The target was a DUF721 domain-containing protein.

Target sequence: MKRIKDILNSVIEDIGIKKRVEVAEFVNFAQDFFFRNFGEEITHLFVKKKVLFVGVKSPALRTELQMKKLYLINKVNQEFGKEVIEDIRFIRGK

Starting nanobody, numbered sequentially along the chain: QVQLQESGGGLVQAGGSLRLSCAASGSISSDSDITWYRQAPGKQREWVATMLDPDFINYASSVEGRFTLSRDNAKNTVYLQMNSLKPEDTAVYYCNLGRGFDEYWGQGTQVTVSS

The predicted pose of the binder on its target:
């Protein structure tokens, strides 16, 4: 009979793996979403602690997107099908 | 399946206007993303304009004030009105429609602006 501690650790590990897979899938979706809609203005994307970071070349576009980020947060989460991120930060592109 | 077909391209003199159409074979949802790109010979594809919804429209700086993106959901058609055309606007123009994990491209329509 497995100890309760061993079962709990296996469940915790499985949850952690599923969460990392979900974030990876979200990043791939978000890359496609931003690249198809803004093209080469988008330089890079990543997620840290439920914040999506998006690199944008043009300072004017970066400011415009930042002003509309609440709309973008909701749209990206809804189109992905799960609420993965809580915030988006538009940063200087590479 | 949604299929897109661009039309309205052609030859026009500098300073002229054209209206490009992108007709969809299926319904265009009001929350579908609409983007125009263009590609001139020997150059990389360039982002032109994007509508995520009627109140979320952005233009590349090279076309802002001259081009207007719009949508007619009853006709399942997207328009790009191009005014004050310049020779540097010469390119094949492509429409892109996106929603969720789905993305559709048209075949492109040629726009040629003569000096």
């Amino acid at each position: 009979m497995k100890r309760i501690k061993d079962i709990l650790n296996s469940v915790i590990e499985d949850i952690g793996i599923k969460k990392r897979v979900e974030v990876a899938e979200f990043v791939n979706f978000a890359q496609d979403f931003f690249f198809r809609n803004f093209g080469e203005e988008i330089t890079h994307l990543f997620v840290k602690k439920k914040v999506l970071f998006v690199g944008v070349k043009s300072p004017a576009l970066r400011t415009e997107l930042q002003m509309k980020k609440l709309y973008l947060i909701n749209k990206v989460n809804q189109e992905f099908g799960k609420e993965v991120i809580e915030d988006i930060r538009f940063i200087r592109g590479k | 399946q949604v299929q897109l077909q661009e039309s309205g391209g052609g030859l026009v003199q500098a300073g002229g206007s054209l209206r490009l159409s992108c007709a969809a074979s299926g319904s265009i949802s009001s929350d579908s993303d609409i983007t125009w790109y263009r590609q001139a010979p020997g150059k990389q594809r360039e982002w032109v304009a994007t509508m995520l919804d009627p109140d979320f429209i952005n233009y590349a700086s090279s076309v802002e004030g001259r081009f207007t993106l719009s949508r007619d959901n009853a006709k399942n058609t997207v328009y790009l009105q191009m005014n004050s055309l310049k020779p540097e606007d010469t390119a094949v123009y492509y429409c892109n429609l996106g929603r969720g994990f789905d993305e559709y491209w048209g075949q492109g329509t040629q726009v040629t602006v003569s000096s």

All structures and binding outcomes described here were predicted by computer, and none was measured in an assay.

The first variant changed G to L at position 100, in the binder's CDR3, where the glycine backbone had hydrogen-bonded to target E79. The mutation was predicted to be very harmful, and the starting design remained the running best. The variant could not be placed reliably on the target. The site may have lacked room for leucine, or the loop may have needed glycine's backbone freedom.

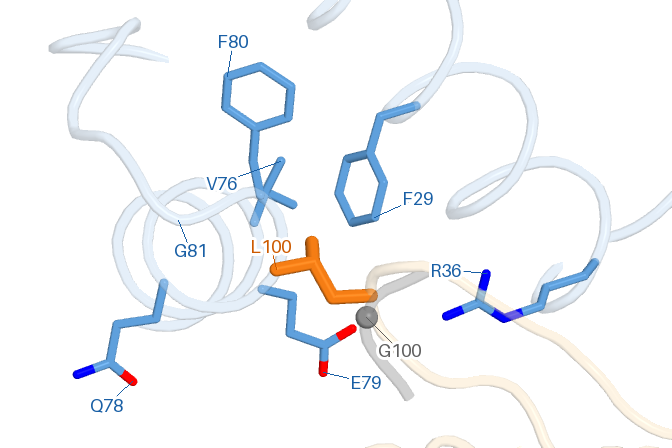
G to L at position 100, overlaid on the earlier pose near target F29, R36, E79 and F80, with the old side chain gray, the new one orange and target residues blue. Here and below, any dashes link polar atoms that lie close in one sampled model; the discussion ignores those that don't recur across predictions.

The next variant combined T to L at position 35, F to T at position 56 and E to N at position 103. Binder T35 had hydrogen-bonded to target N37, F56 had rested against target L65, K68, Y71 and L72, and E103 had lain against target R36. Predicted affinity decreased sharply. No dependable binding mode emerged. Losing a hydroxyl, an aromatic ring or a negative charge near arginine could each have contributed.

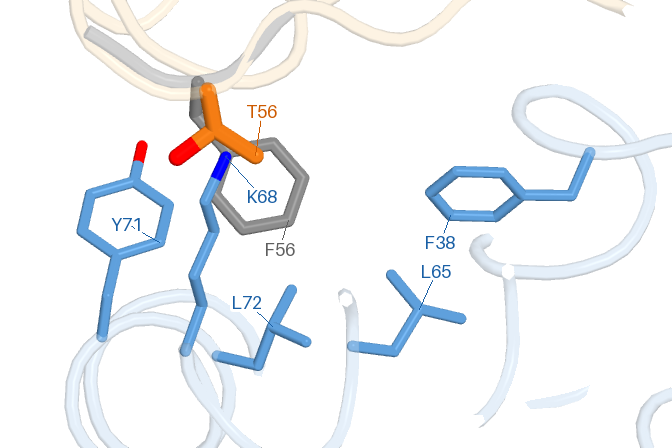
F to T at position 56, overlaid on the earlier pose beside target F38, L65, K68, Y71 and L72.

G to D at position 100 replaced the glycine whose backbone bonded to target E79. The predicted effect was strongly negative, and the variant's position on the target was uncertain. Aspartate may have been repelled by E79, but the similar result with uncharged leucine suggested that simply adding a side chain was costly.

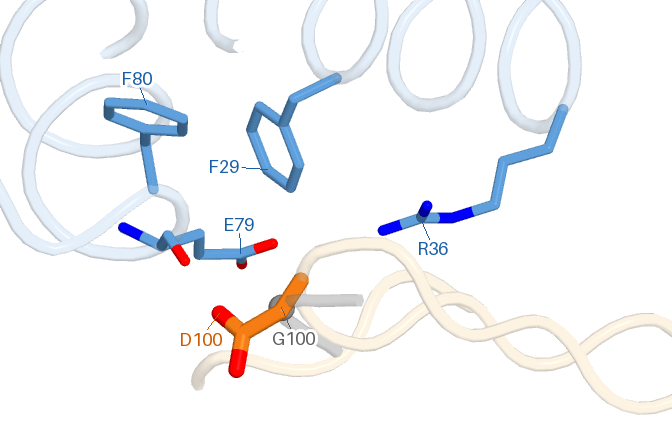
G to D at position 100, overlaid on the earlier pose near target F29, R36, E79 and F80.

F to E at position 56 was paired with N to D at position 96. Binder F56 had covered the helical patch of target L65, K68, Y71 and L72, while N96 had only grazed target R36. The pair was predicted to be very harmful and gave no trustworthy complex. Burying a carboxylate against a largely nonpolar patch was a plausible cause, although its effect was not isolated.

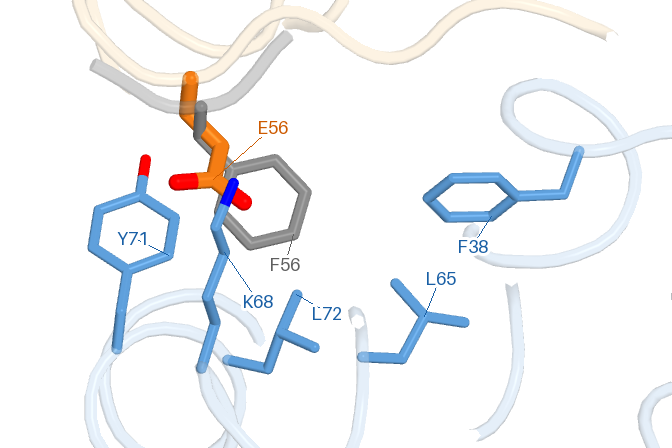
F to E at position 56, overlaid on the earlier pose among target F38, L65, K68, Y71 and L72.

Another variant altered CDR2 with D to R at position 53, F to M at position 56 and I to L at position 57. Binder D53 had hydrogen-bonded to target Y71, F56 had occupied the adjacent nonpolar patch, and I57 had brushed target K68. A large decrease in affinity was predicted. The binding geometry was unresolved, though arginine may have been poorly suited to a surface already carrying target K68 and K75.

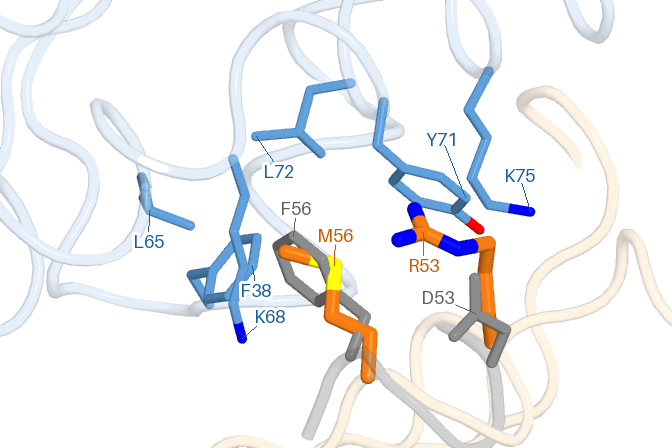
F to M at position 56 and D to R at position 53, overlaid on the earlier pose near target K68, Y71, L72 and K75.

D to N at position 33 changed a CDR1 residue that had formed salt bridges with target R36 and K75 and a hydrogen bond with N37, while sitting close to the like-charged E79. The mutation was predicted to be helpful and was carried forward in the running best. Binder N33 stayed against target N37 and hydrogen-bonded to K75 and E79. A neutral amide can both donate and accept hydrogen bonds, and relieving the repulsion from E79 apparently outweighed the lost salt bridges.

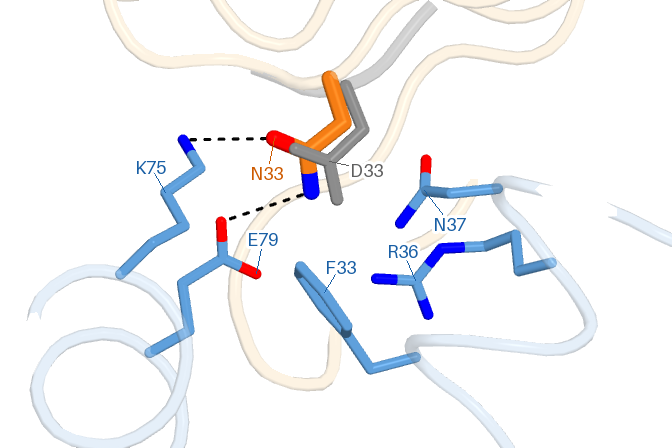
D to N at position 33, with target F33, R36, N37, K75 and E79.

D to L at position 53 and G to S at position 100 were then applied to that design. The original binder residues had hydrogen-bonded to target Y71 and E79, respectively. Their joint predicted effect was strongly negative. Binder S100 kept the backbone bond and gained contact with E79, but L53 met Y71 without a hydrogen bond, and binder L52 and F56 lost their contacts with that ring. The loosened hold on Y71 may have mattered, as may the loss of glycine.

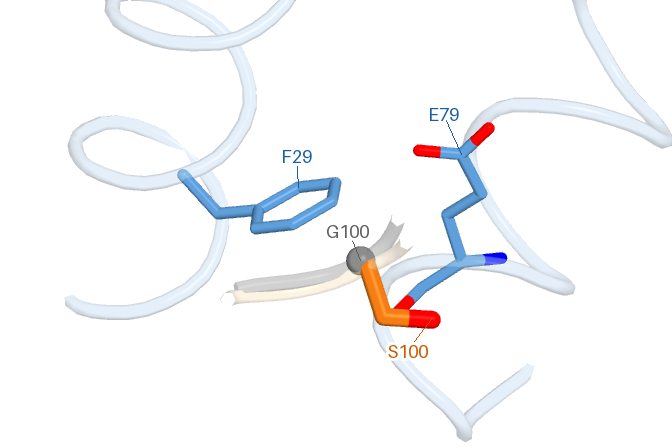
G to S at position 100, with target F29 and E79.

The following variant carried T to Y at position 50, R to N at position 99 and F to M at position 101. Binder T50 had hydrogen-bonded to the backbone of target N37, R99 had lightly touched target R36, Q78 and E79, and F101 had nestled against target F29 and F80. Predicted affinity decreased greatly, and no reliable complex was obtained. Crowding by tyrosine and the loss of aromatic packing were both possible explanations.

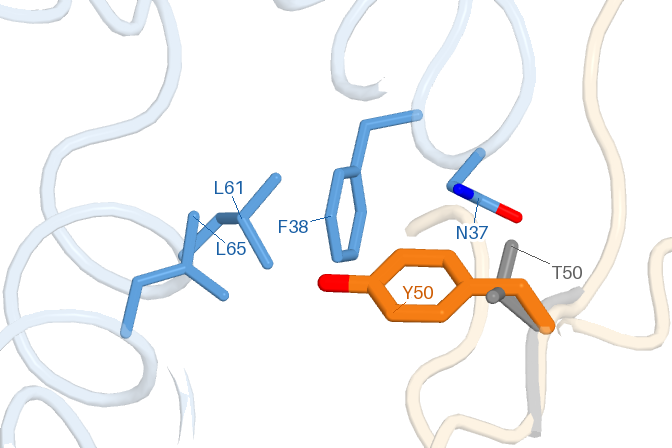
T to Y at position 50, overlaid on the earlier pose near target N37, F38, L61 and L65.

D to F at position 53 was examined alone, replacing the side chain that lay against target Y71 and hydrogen-bonded to it. This was predicted to be harmful. Binder F53 bonded to target Y71 and K75 through its backbone, but its ring found no packing partner. Binder D31 also lost its bond to K75, and N33 its packing against target N37, suggesting that the substitution disturbed CDR1.

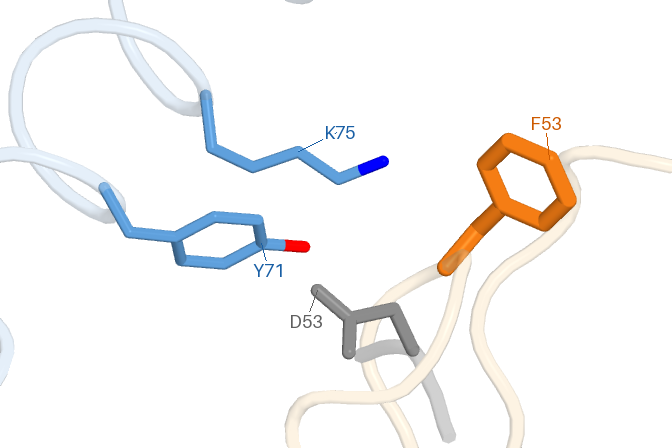
D to F at position 53, with target Y71 and K75.

T to K at position 35 was combined with G to Q at position 98 and R to A at position 99. Binder T35 had hydrogen-bonded to target N37, while G98 and R99 had made only glancing contacts around target R36. The combination was predicted to be very harmful. Binder K35 lay against R36 and N37 without the hydrogen bond, Q98 hardly engaged the target, and A99 made no lasting contact. Binder D53 also lost its bond to target Y71. A positive charge beside R36 was one likely liability.

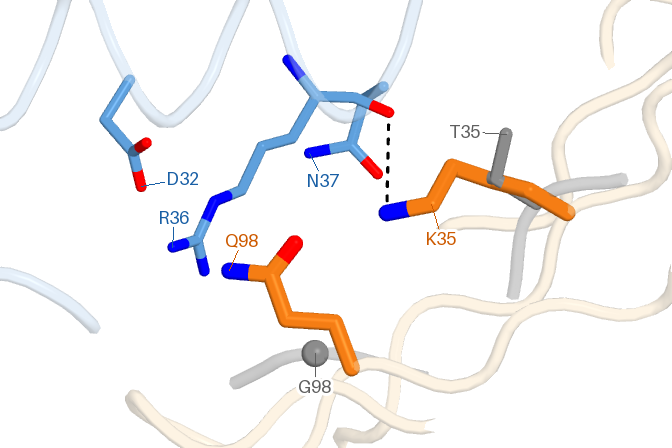
T to K at position 35 and G to Q at position 98, with target D32, R36 and N37.

D to W at position 53 and F to M at position 56 replaced binder residues that had both contacted target Y71, with F56 also covering the neighboring nonpolar patch. The pair was predicted to be harmless but offered no clear gain, so it was not kept. Binder M56 retained contact with target K68, Y71 and L72, and the W53 backbone bonded to Y71 and K75. New hydrogen bonds from binder D55 and I57 may have offset contacts lost by D31, N33 and L52. Methionine was therefore tolerable at position 56, at least in this pairing.

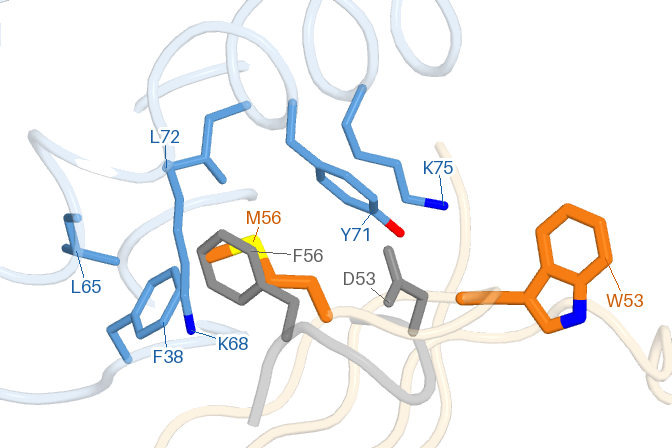
F to M at position 56 and D to W at position 53, with target F38, L65, K68, Y71, L72 and K75.

D to S at position 55 accompanied N to T at position 58. The backbone of binder D55 had bonded to target K68, while N58 had touched target F38 and L61 and hydrogen-bonded to E64. Predicted affinity increased, and both mutations entered the running best. Binder T58 kept the F38 contact and the E64 bond, S55 only skimmed target Y71, and F56 exchanged contact with target L65 for F38. The smaller residues may have let CDR2 settle more favorably, but the contacts did not clearly explain the gain.

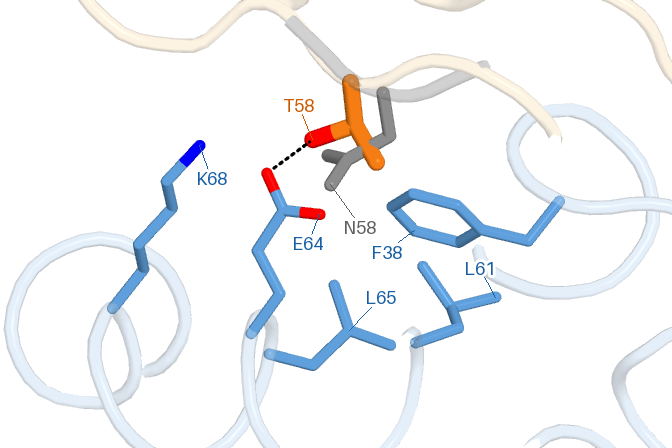
N to T at position 58, with target F38, L61, E64, L65 and K68.

The updated design received D to I at position 31, L to T at position 52 and T to L at position 58. Binder D31 had bonded through its backbone to target K75, L52 had fitted against target F33, N37 and Y71, and T58 had bonded to target E64. The predicted effect was strongly negative, with no convincing placement on the target. Threonine at position 52 probably filled the aromatic surroundings less well, and leucine at position 58 had no hydroxyl to offer E64.

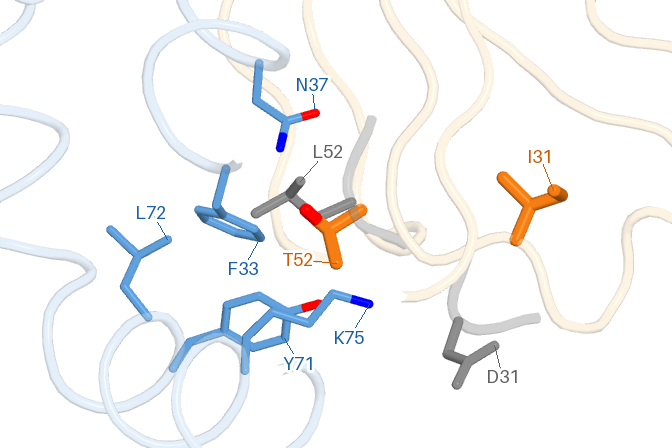
L to T at position 52 and D to I at position 31, overlaid on the earlier pose near target F33, N37, Y71 and K75.

F to W at position 56 enlarged the ring that sat against target F38, K68, Y71 and L72. Affinity was predicted to decrease. Binder W56 hydrogen-bonded to target E64 and reached L65 but left F38, while binder L52 no longer packed against target F33 or Y71. The larger ring seemed to gain its contacts at its neighbor's expense.

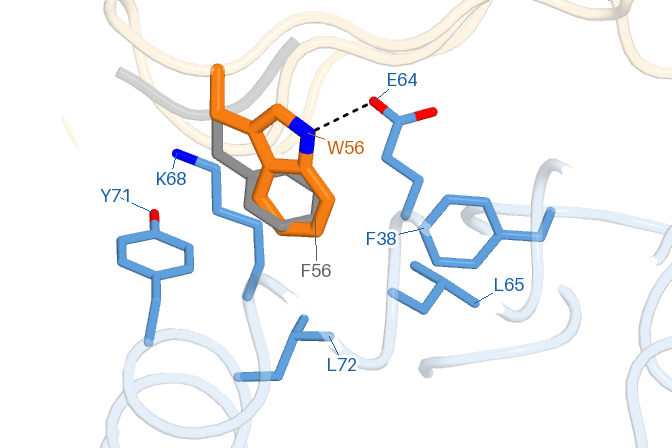
F to W at position 56, with target F38, E64, L65, K68, Y71 and L72.

A further variant combined I to F at position 57, T to D at position 58 and F to I at position 101. The backbone of binder I57 had bonded to target K68, T58 had engaged target F38 and E64, and F101 had rested on target F29 and F80. These mutations were predicted to be very harmful together, leaving the binding mode uncertain. Repulsion between binder D58 and target E64 and removal of the F101 ring were plausible contributors.

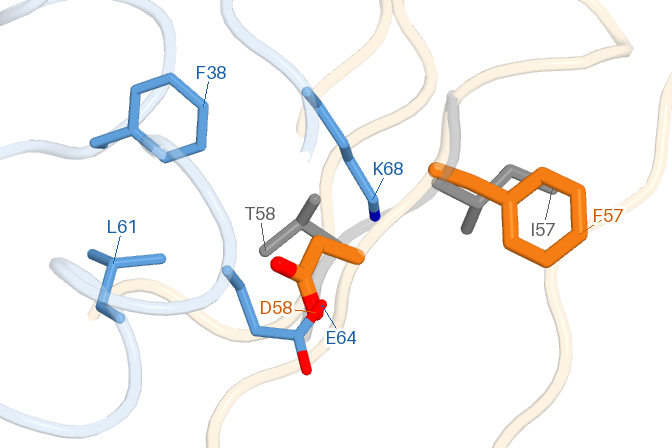
T to D at position 58 and I to F at position 57, overlaid on the earlier pose near target F38, L61, E64 and K68.

F to L at position 56 and F to A at position 101 replaced the binder rings that met target F38, K68, Y71 and L72 on one side and F29 and F80 on the other. Predicted affinity decreased steeply. Binder L56 touched target L65, K68 and L72 but neither aromatic residue, A101 had no stable contact, and T58 lost its bond to target E64. Reduced packing at both patches probably accounted for the decline, although the shares could not be separated.

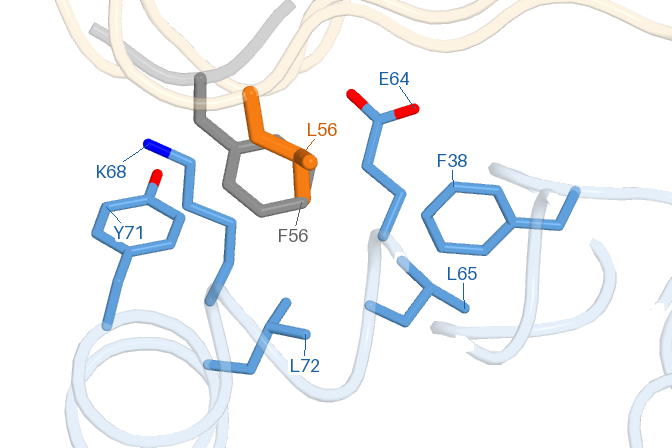
F to L at position 56, with target F38, E64, L65, K68, Y71 and L72.

S to D at position 32 was introduced with R to Y at position 99 and E to S at position 103. Binder S32 had made no steady contact, R99 had grazed target R36 and E79, and E103 had lain against R36. The predicted effect was positive, and the mutations were retained. Binder Y99 hydrogen-bonded to target Q78 and rested against E79, S103 stayed beside R36, and D32 remained unengaged. Binder N33 gained bonds to target R36 and N37 while losing its bond to K75. Tyrosine's fuller contact was a plausible source of the gain, but no mutation was examined alone.

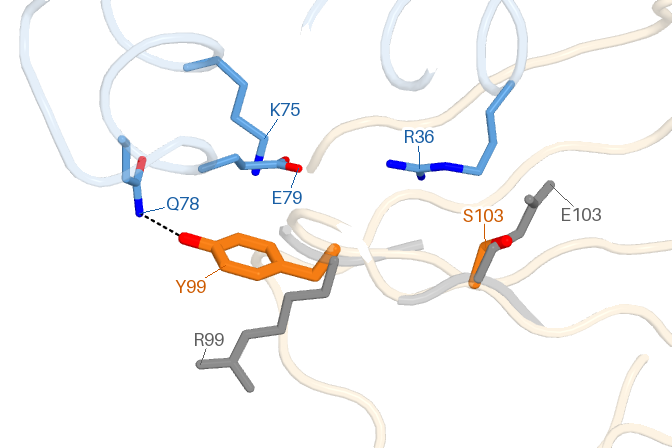
R to Y at position 99 and E to S at position 103, with target R36, K75, Q78 and E79.

This variant was the best overall, with a confidently modelled interface and a large predicted increase in affinity over the start. It carried the new binder residues D32, N33, S55, T58, Y99 and S103.

Final sequence: QVQLQESGGGLVQAGGSLRLSCAASGSISSDDNITWYRQAPGKQREWVATMLDPSFITYASSVEGRFTLSRDNAKNTVYLQMNSLKPEDTAVYYCNLGYGFDSYWGQGTQVTVSS

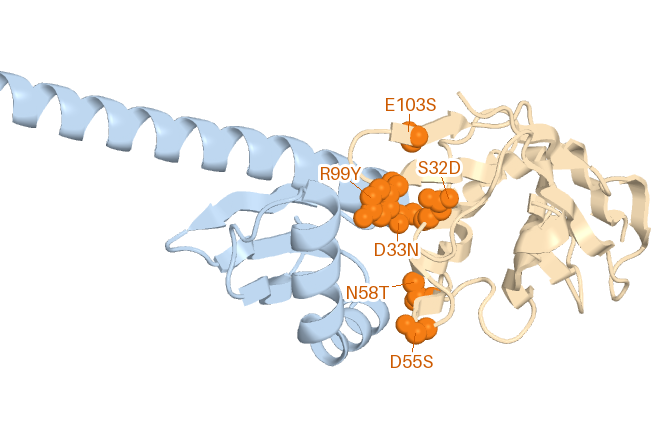
The final complex, with the target pale blue, the binder pale orange and side chains differing from the start shown as orange spheres.

Overall, the predictions favored a binder that paired nonpolar packing with compact polar side chains. Binder L52 and F56 covered the helical surface around target F33, F38, Y71 and L72, and F101 covered target F29 and F80. Phenylalanine was the preferred choice at position 56, where tryptophan was worse and methionine was tolerated in one pairing. Target residues 35 to 41 were held by hydrogen bonds from binder T35, T50 and the framework residues Y37 and W47. The mixed charges of target R36, K75 and E79 suited a neutral amide at binder position 33. Binder D53 and T58 supplied hydrogen bonds to target Y71 and E64, and Y99, adopted as part of a group, engaged target Q78 and E79.

The predictions argued against replacing binder G100 or placing phenylalanine at position 53. On weaker evidence from combined mutations, they also disfavored replacing F101, shrinking L52, enlarging T35 or T50, putting a charge at position 56, and setting like charges beside target R36 or E64.